Client: What does the starting antibody look like, and how does it sit on ribosome-binding factor A from Anaerofustis?

The target sequence: MGYRIERVNELIKNELSLLIELELNDPRLKEAIISVVRVKATPDLKYAKVYVSVMGENNKKEEIIGVLDKAKGFLRKSIAKVLNTRNTPELIFELDNSLDYAMHIDEVLAGLDIKDDEYDR

The starting heavy and light chains: VH: QVQLQQSGAELVRPGTSVKMSCKAAGYDITQDDIGWIKQRPGHGLEWIGDIDPGYNKINYNEKFKVKATLTADTSSVTAYMQLSSLTSEDSAIYYCTRSLMDAFAYWGQGTLVTVSA VL: DIVMTQSPSSLAMSVGQKVTLSCKSSQSLSYLSSSINMLAWYQQKPGQSPKMLVYFASTRASGVPDRFIGSGSGTDFTLTISSVQAEDLADYFCQQFRSKPFTFGAGTKLELK

Predicted starting complex, target first:
């Protein structure tokens, strides 16, 4: 039972990571470096807390959480397709500012040089 | 079922420190933060702080930030709270909790601390 | 800090009666557009640890009898016991978890007459 809920959490985390990267086209999401850190679903699958790390200024972080919250219906529907469970949890997004999860995203994105592209574009 | 086993009652002198433990027992539980709550008779319930052992993230109520130190040992699934510079105002029952969606879903039996001259 | 105010401080009722306990917060407990209110209710029987009855204002915790009904939103919340039983004699606390530090109400003592 606990092993099953951990598998559900991992499936939700992986699917959300893909959806945020590939399927959500909001410009504010595309401007930001966003990572799904952890998912904690309730055992009855009524709710899932989604912890999200966002790089940037604090008001931009809150804006990103708001965008994800507005998209939660679409995200939940997509998650329902990959879960083989009777219920799909309602998603609750929360910022996670853990320094231990401070991402190596900057190393991966070094070829993008986001600062220069923003000024030249 | 989730069970939180807390260490036994403590009778201690003012100015000393005490360290209490909270060990999780049970399989198939939803994990969230381990919280600590103070209850004095007639004074209600006060949140001291919480610790997420998986990410080593600790939050304190500012009122307790100097008084309490939270630690955890993930290999034994045990959380600890140390109270320093004890006074009679620290005499209380201290509960550990585990959260469900940040609400305190599971409570230990409590550790009674009595600070006596 | 969010101040939680409970009323009444104590209440005496007969078995079978409907009981309504009030909890008010100094700030809204709503979380974004999710219609989630970050409020929980706990029952504490004499000599026992608290037990969660309700979270998210209205979601009953597992194993809690249907007679316990949480409701409300924003700053005004209630816990209703639709037909009080003898085993419901306890202190009842509300608690906000919208922002840290998490804070509790002073409690309502329920007694049977």
């Amino acid at each position: 039972m606990g092993y099953r809920i951990e598998r559900v959490n991992e499936l939700i985390k992986n699917e959300l990571s893909l959806l945020i990267e590939l399927e959500l086209n909001d410009p504010r999401l595309k401007e930001a470096i966003i990572s799904v850190v952890r998912v904690k679903a309730t055992p009855d699958l009524k709710y899932a807390k989604v912890y999200v790390s966002v790089m940037g200024e604090n008001n931009k972080k809150e804006e990103i959480i708001g965008v994800l919250d507005k998209a939660k219906g679409f995200l939940r529907k997509s998650i329902a397709k990959v879960l083989n469970t009777r219920n799909t949890p309602e998603l609750i997004f929360e910022l996670d500012n853990s320094l231990d999860y401070a991402m190596h995203i900057d190393e991966v994105l070094a070829g993008l040089d986001i600062k220069d592209d923003e000024y030249d574009r | 079922q989730v069970q939180l086993q807390q260490s036994g009652a403590e009778l201690v002198r003012p100015g000393t420190s005490v360290k209490m433990s909270c060990k999780a027992a049970g399989y198939d539980i939803t994990q969230d933060d381990i919280g600590w709550i103070k209850q004095r008779p007639g004074h209600g319930l006060e949140w001291i702080g919480d610790i997420d052992p998986g990410y080593n993230k600790i939050n304190y109520n500012e009122k307790f930030k100097v008084k309490a130190t939270l630690t955890a040992d993930t290999s034994s699934v045990t959380a600890y709270m140390q109270l320093s510079s004890l006074t009679s105002e620290d005499s209380a029952i201290y509960y550990c909790t585990r959260s469900l969606m940040d609400a305190f879903a599971y409570w230990g039996q409590g550790t009674l601390v009595t600070v006596s001259a | 800090d969010i101040v939680m105010t409970q009323s009444p401080s104590s209440l005496a009722m007969s078995v079978g009666q409907k009981v309504t306990l009030s909890c008010k917060s100094s700030q809204s407990l709503s979380y974004l557009s999710s219609s989630i209110n970050m409020l929980a209710w706990y029952q504490q029987k004499p000599g026992q640890s608290p037990k969660m009855l309700v979270y998210f204002a209205s979601t009953r915790a597992s194993g809690v009898p249907d007679r316990f009904i949480g409701s409300g939103s924003g700053t005004d919340f209630t816990l209703t016991i639709s037909s009080v039983q003898a085993e419901d004699l306890a202190d009842y606390f509300c608690q906000q978890f919208r922002s840290k530090p998490f804070t509790f109400g002073a409690g309502t003592k329920l007694e049977l007459k």

Consultant: Every structure and binding effect here is predicted by computation, not measured. Numbering runs sequentially along each chain, and residues not marked heavy or light are the target's.

The antibody lies across the target's strands. Heavy D52 and heavy D102 form salt bridges with R38 and K49, while heavy M101 lies against T42, Y47 and K49. Light Y55, light F56 and light T59 gather around Y47, and light CDR-L1 reaches I92, F93 and the helical residue D69.

Client: The first step pairs heavy Y55N with heavy D102Y. The tyrosine rests on R38, and the aspartate pairs with K49, close to the like-charged E94. What happens?

Consultant: The pair is computed to be unfavorable, so the start remains the parent sequence. Heavy N55 has no steady contact. Heavy Y102 lies against K49, I92 and E94 and hydrogen-bonds to E94, which probably cannot repay the lost salt bridge and aromatic packing.

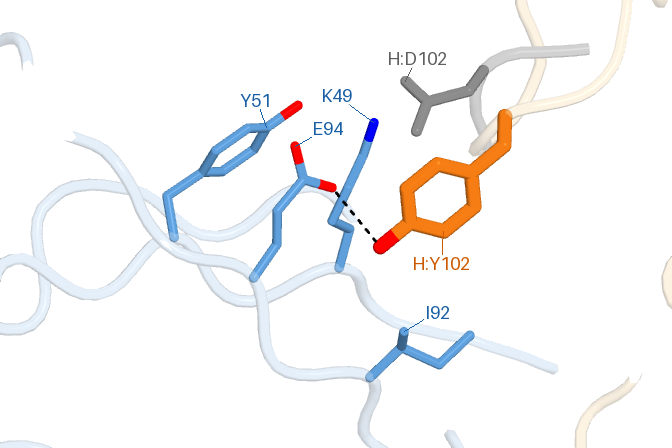
Heavy D102Y near K49, I92 and E94, with the old side chain gray, the new one orange and target residues blue. These views use one predicted model apiece and draw its polar contacts as dashes; the description keeps to bonds found in a majority of the models.

Client: What about light S33Y and S34T? The first serine hydrogen-bonds to D69, and the second grazes D69 and K72.

Consultant: This is computed to be strongly unfavorable and is dropped. Light Y33 reaches E62, E63 and G66, and light T34 meets D69, but the antibody shifts and light Y31 loses I92 and F93. The added bulk may push the loop out of place.

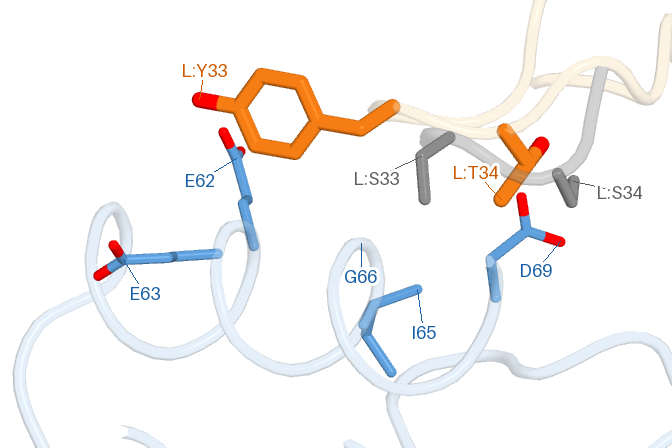
Light S33Y and S34T near E62, E63, G66 and D69, with the old binder overlaid on the new pose.

Client: And heavy D28Y, heavy T30V and light Y55N? Heavy D28 touches G2, heavy T30 has no steady partner, and light Y55 rests on Y47.

Consultant: They too are computed to be strongly unfavorable, leaving the parent sequence unchanged. None of the new residues holds a contact, the pose moves, and light T59 loses its hydrogen bond to Y47. A weaker grip on that ring is a plausible cause.

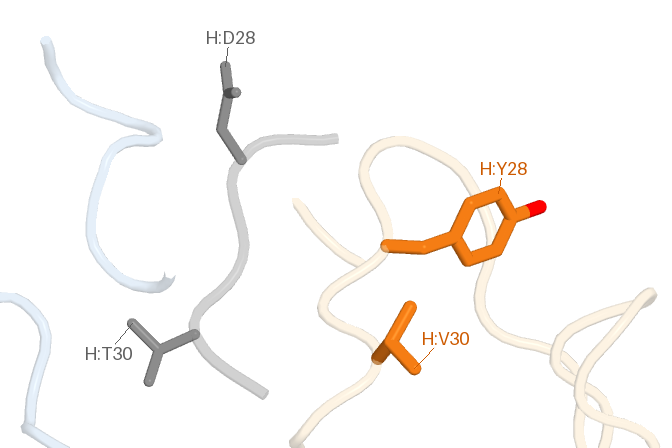
Heavy D28Y and T30V, with the old binder overlaid on the new pose and no target residue close enough to draw.

Client: Suppose CDR-H2 takes heavy G54E and Y55W. The glycine has no steady contact, and the tyrosine lies on R38.

Consultant: That is computed to be favorable, and both mutations enter the parent sequence. Their own contacts don't explain it: heavy E54 finds no steady partner, and heavy W55 only brushes R38. Nonpolar packing gained elsewhere may help, with light L32 on I65 and light I36 on I92.

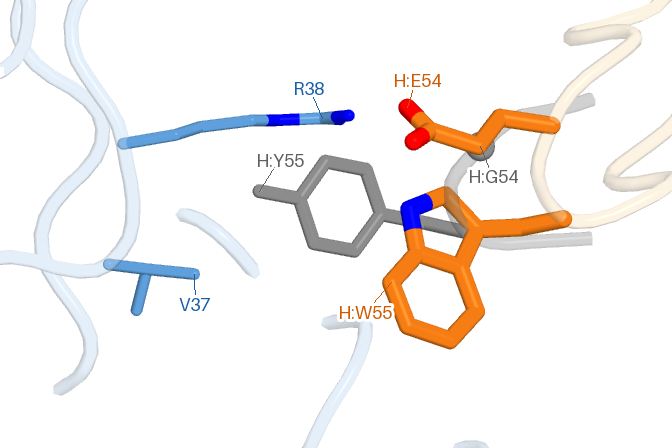
Heavy Y55W and G54E beside V37 and R38.

Client: How do light L32M and T59N fare? The leucine touches I65 and D69, and the threonine both rests on and hydrogen-bonds to Y47.

Consultant: Together they are computed to be unfavorable and are set aside. In a shifted pose, light M32 keeps the same partners, while light N59 keeps only the hydrogen bond. Threonine's methyl group may suit the Y47 ring better.

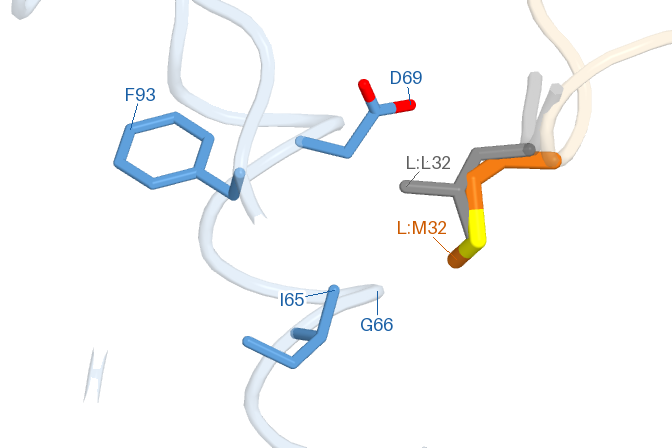
Light L32M near I65 and D69.

Client: What if light L32M comes with heavy T30N and heavy M101V? The leucine again starts on I65 and D69, heavy T30 is free, and heavy M101 spans T42, Y47 and K49.

Consultant: The combination is computed to be unfavorable, so the parent sequence stands. The pose moves, heavy N30 stays free and light M32 keeps its neighbors. Heavy V101 reaches only T42, a loss of packing that may matter in this setting.

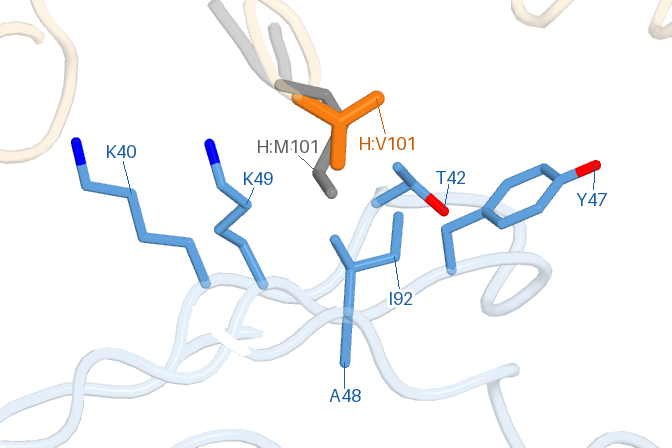
Heavy M101V near T42, Y47 and K49.

Client: Now consider heavy D32F, L100D and M101V. The aspartate forms a salt bridge with K40, the leucine touches T42, and the methionine covers T42, Y47 and K49.

Consultant: This step is computed to be favorable, and all three are carried forward. The antibody resettles with heavy F32 against I5 and P43, heavy V101 on T42 and K49, and heavy D100 skimming T42 and P43. Heavy Q31 gains I5 and E6, and the heavy T30 backbone hydrogen-bonds to R38. An aromatic ring on a nonpolar patch could outweigh the lost salt bridge, though no mutation is tested alone.

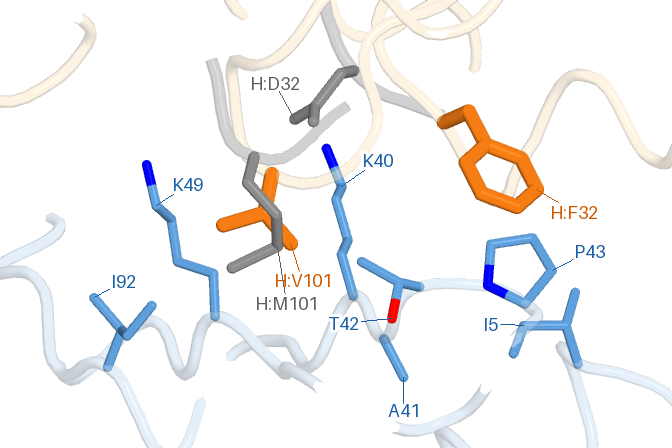
Heavy M101V and D32F among I5, K40, T42, P43 and K49.

Client: What follows from heavy D52L and light L32N? The aspartate pairs with R38 and K40, and the leucine lies against D69.

Consultant: The result is computed to be strongly unfavorable, and neither is kept. Heavy L52 touches R38 but cannot balance its charge, and light N32 hardly reaches D69. Heavy D33 picks up R38, yet removing an acid from this basic patch is probably costly.

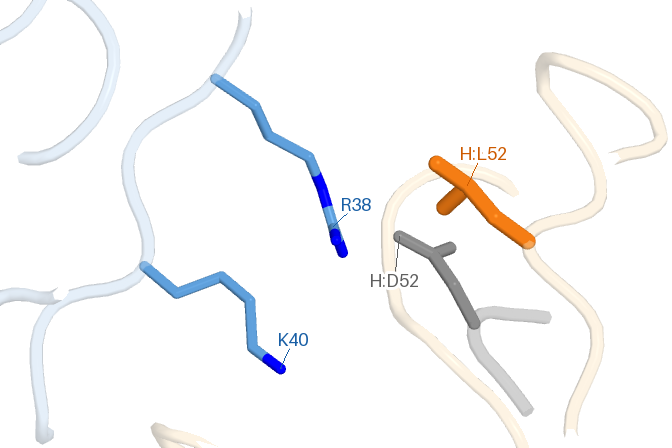
Heavy D52L beside R38 and K40.

Client: How about heavy D100Y with light F56Y? The aspartate skims T42 and P43, while the phenylalanine sits on Y47 and I92.

Consultant: These are computed to be strongly unfavorable and are discarded. Both tyrosines lie against those same residues, but heavy F32 loses I5, heavy T30 loses R38, and heavy K57 loses a salt bridge with D96. The larger side chains may unseat the heavy loops.

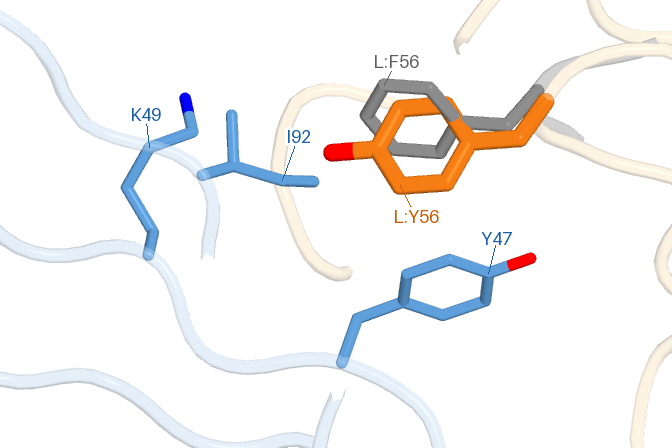
Light F56Y near Y47, K49 and I92, with the old binder overlaid on the new pose.

Client: Take heavy F32N, light S33D and light T59N. The phenylalanine covers I5 and P43, the serine hydrogen-bonds to D69, and the threonine holds Y47.

Consultant: The parent sequence stays, as these are computed to be strongly unfavorable. The pose shifts, heavy N32 merely grazes K40, and light N59 retains only its hydrogen bond. Light D33 has no steady partner, perhaps because D69 repels it. Lost nonpolar packing probably adds to the cost.

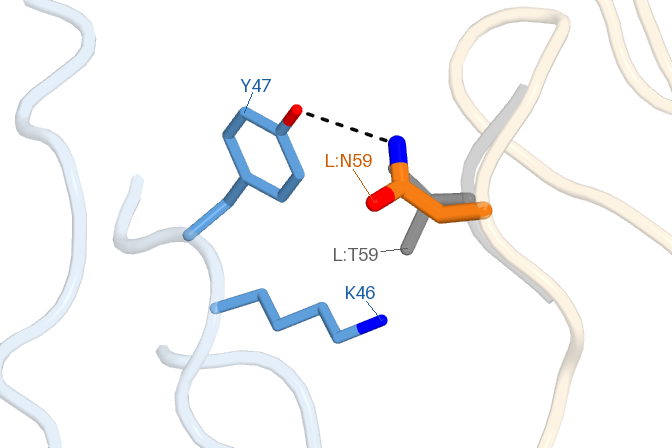
Light T59N near K46 and Y47, with the old binder overlaid on the new pose.

Client: And heavy W55Y with D100L? The tryptophan now lies on V37 and R38, and the aspartate lightly touches T42 and P43.

Consultant: Restoring these starting residues is computed to be strongly unfavorable, so neither returns. Heavy Y55 reaches only R38, heavy L100 has no steady contact, and heavy F32 leaves I5. The original residues seem to suit the resettled pose poorly.

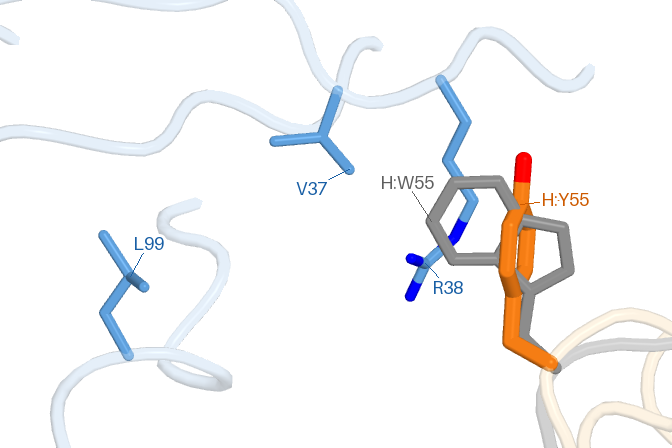
Heavy W55Y beside V37 and R38.

Client: What do heavy K57M, heavy D100Y and light Y31L do? The lysine pairs with D96, the aspartate grazes T42 and P43, and the tyrosine rests on I92 and hydrogen-bonds to the F93 backbone.

Consultant: Their effect is computed to be strongly unfavorable, and they are dropped. In a shifted pose, heavy Y100 meets T42, D44 and Y47 and hydrogen-bonds to D44. But heavy M57 only brushes D96 and S98, and light L31 scarcely reaches I92. The lost salt bridge and backbone bond likely count for more.

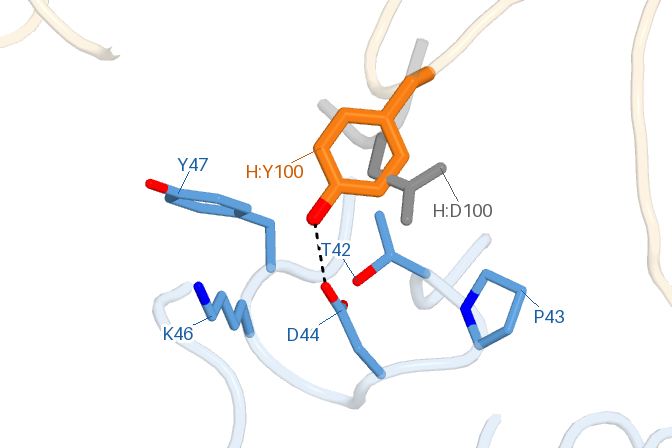
Heavy D100Y near T42, D44 and Y47.

Client: Consider light Y31W and S33N, where the tyrosine holds I92 and F93 and the serine hydrogen-bonds to D69.

Consultant: This is computed to be strongly unfavorable and is not kept. No reliable pose emerges, so the new contacts are unknown. Tryptophan lacks tyrosine's hydroxyl, and both replacements are larger, which might disrupt the loop's fit.

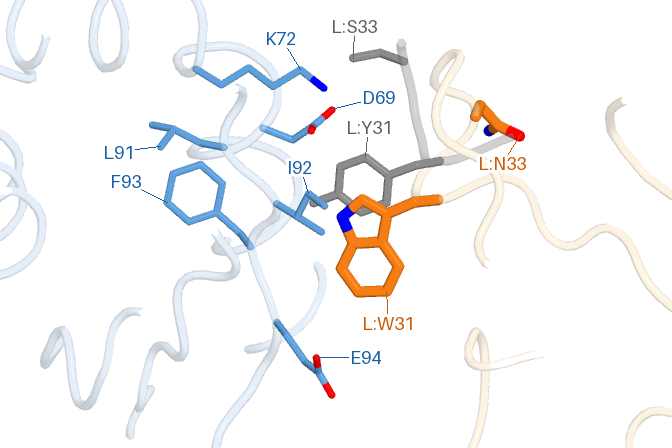
Light Y31W and S33N near D69, K72, I92 and F93.

Client: What about heavy W55Y and K57V? The tryptophan covers V37 and R38, and the lysine pairs with D96.

Consultant: The step is computed to be unfavorable, and the parent sequence holds. Heavy Y55 gives up V37, heavy V57 only skims R38 and S98, and heavy E54 loses the salt bridge it has formed with R38. Reduced packing and charge pairing could both contribute.

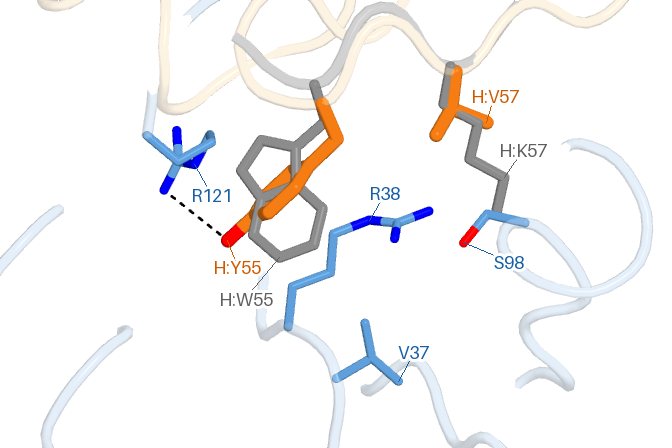
Heavy W55Y and K57V near V37, R38 and S98, with the old binder overlaid on the new pose.

Client: And heavy E54G with light L32M? The glutamate pairs with R38, and the leucine touches D69.

Consultant: This pairing is computed to be favorable and becomes the parent sequence. Heavy G54 hardly contacts R38, but heavy W55 gains Y51 and D96, and light M32 reaches I65 as well as D69. Light S33 and light S34 lose their hydrogen bonds. Glycine may give the tryptophan room to settle, while methionine's mixed showing suggests its value depends on context.

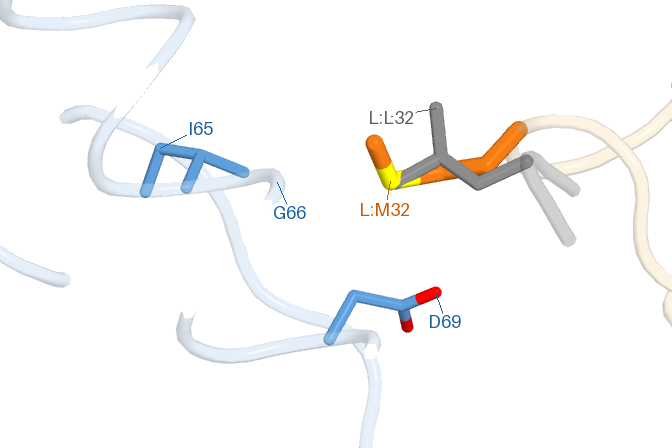
Light L32M near I65, G66 and D69.

Client: How do heavy Q31L and light M32I compare? The glutamine lies on I5 and E6 and hydrogen-bonds to N9, and the methionine spans I65 and D69.

Consultant: They are computed to be unfavorable and are left out. Heavy L31 keeps only E6, light I32 keeps only D69, and light Y31 loses a hydrogen bond to D69. Leucine cannot bond to N9, and isoleucine may be too short for I65.

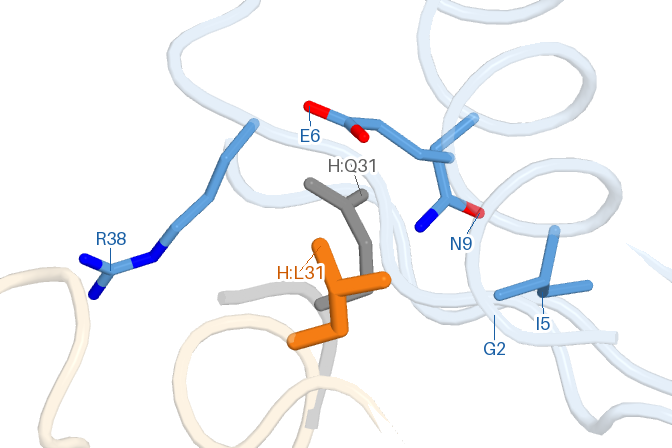
Heavy Q31L near I5, E6 and N9.

Client: Which design comes out best overall?

Consultant: The one carrying heavy D32F, Y55W, L100D and M101V, plus light L32M. It is predicted to bind far better than the start, with a confidently modelled interface.

Its sequences are: VH: QVQLQQSGAELVRPGTSVKMSCKAAGYDITQFDIGWIKQRPGHGLEWIGDIDPGWNKINYNEKFKVKATLTADTSSVTAYMQLSSLTSEDSAIYYCTRSDVDAFAYWGQGTLVTVSA VL: DIVMTQSPSSLAMSVGQKVTLSCKSSQSLSYMSSSINMLAWYQQKPGQSPKMLVYFASTRASGVPDRFIGSGSGTDFTLTISSVQAEDLADYFCQQFRSKPFTFGAGTKLELK

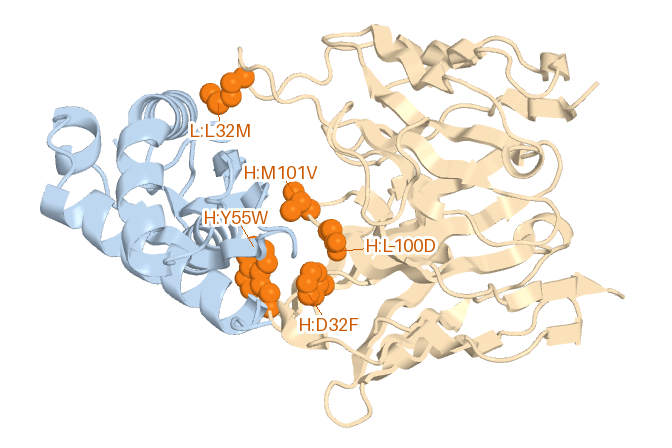
The whole final complex, with the target pale blue, the binder pale orange and side chains that differ from the start as orange spheres.

Client: So what does this target want from a binder?

Consultant: Mutations always come in groups here, so individual roles are inferred. The predictions favor acids at heavy D33, heavy D52 and heavy D102 facing the basic R38, K40 and K49, and a base at heavy K57 facing D96.

They also favor aromatic packing: heavy F32 on I5 and P43, heavy W55 over V37, R38 and Y51, and light Y31, light Y55 and light F56 around I92 and Y47. Light Y31, light T59 and heavy Q31 combine packing with hydrogen bonds to F93, Y47 and N9, respectively. Compact heavy D100 and heavy V101 suit the T42–P43 loop, and flexible light M32 reaches I65.

The predictions argue against trading the salt bridges at heavy 52, 57 or 102 for neutral side chains, replacing the interface aromatics with asparagine, putting large hydrophobic residues at heavy 100 in this pose, or adding bulk or negative charge at light 33 beside D69.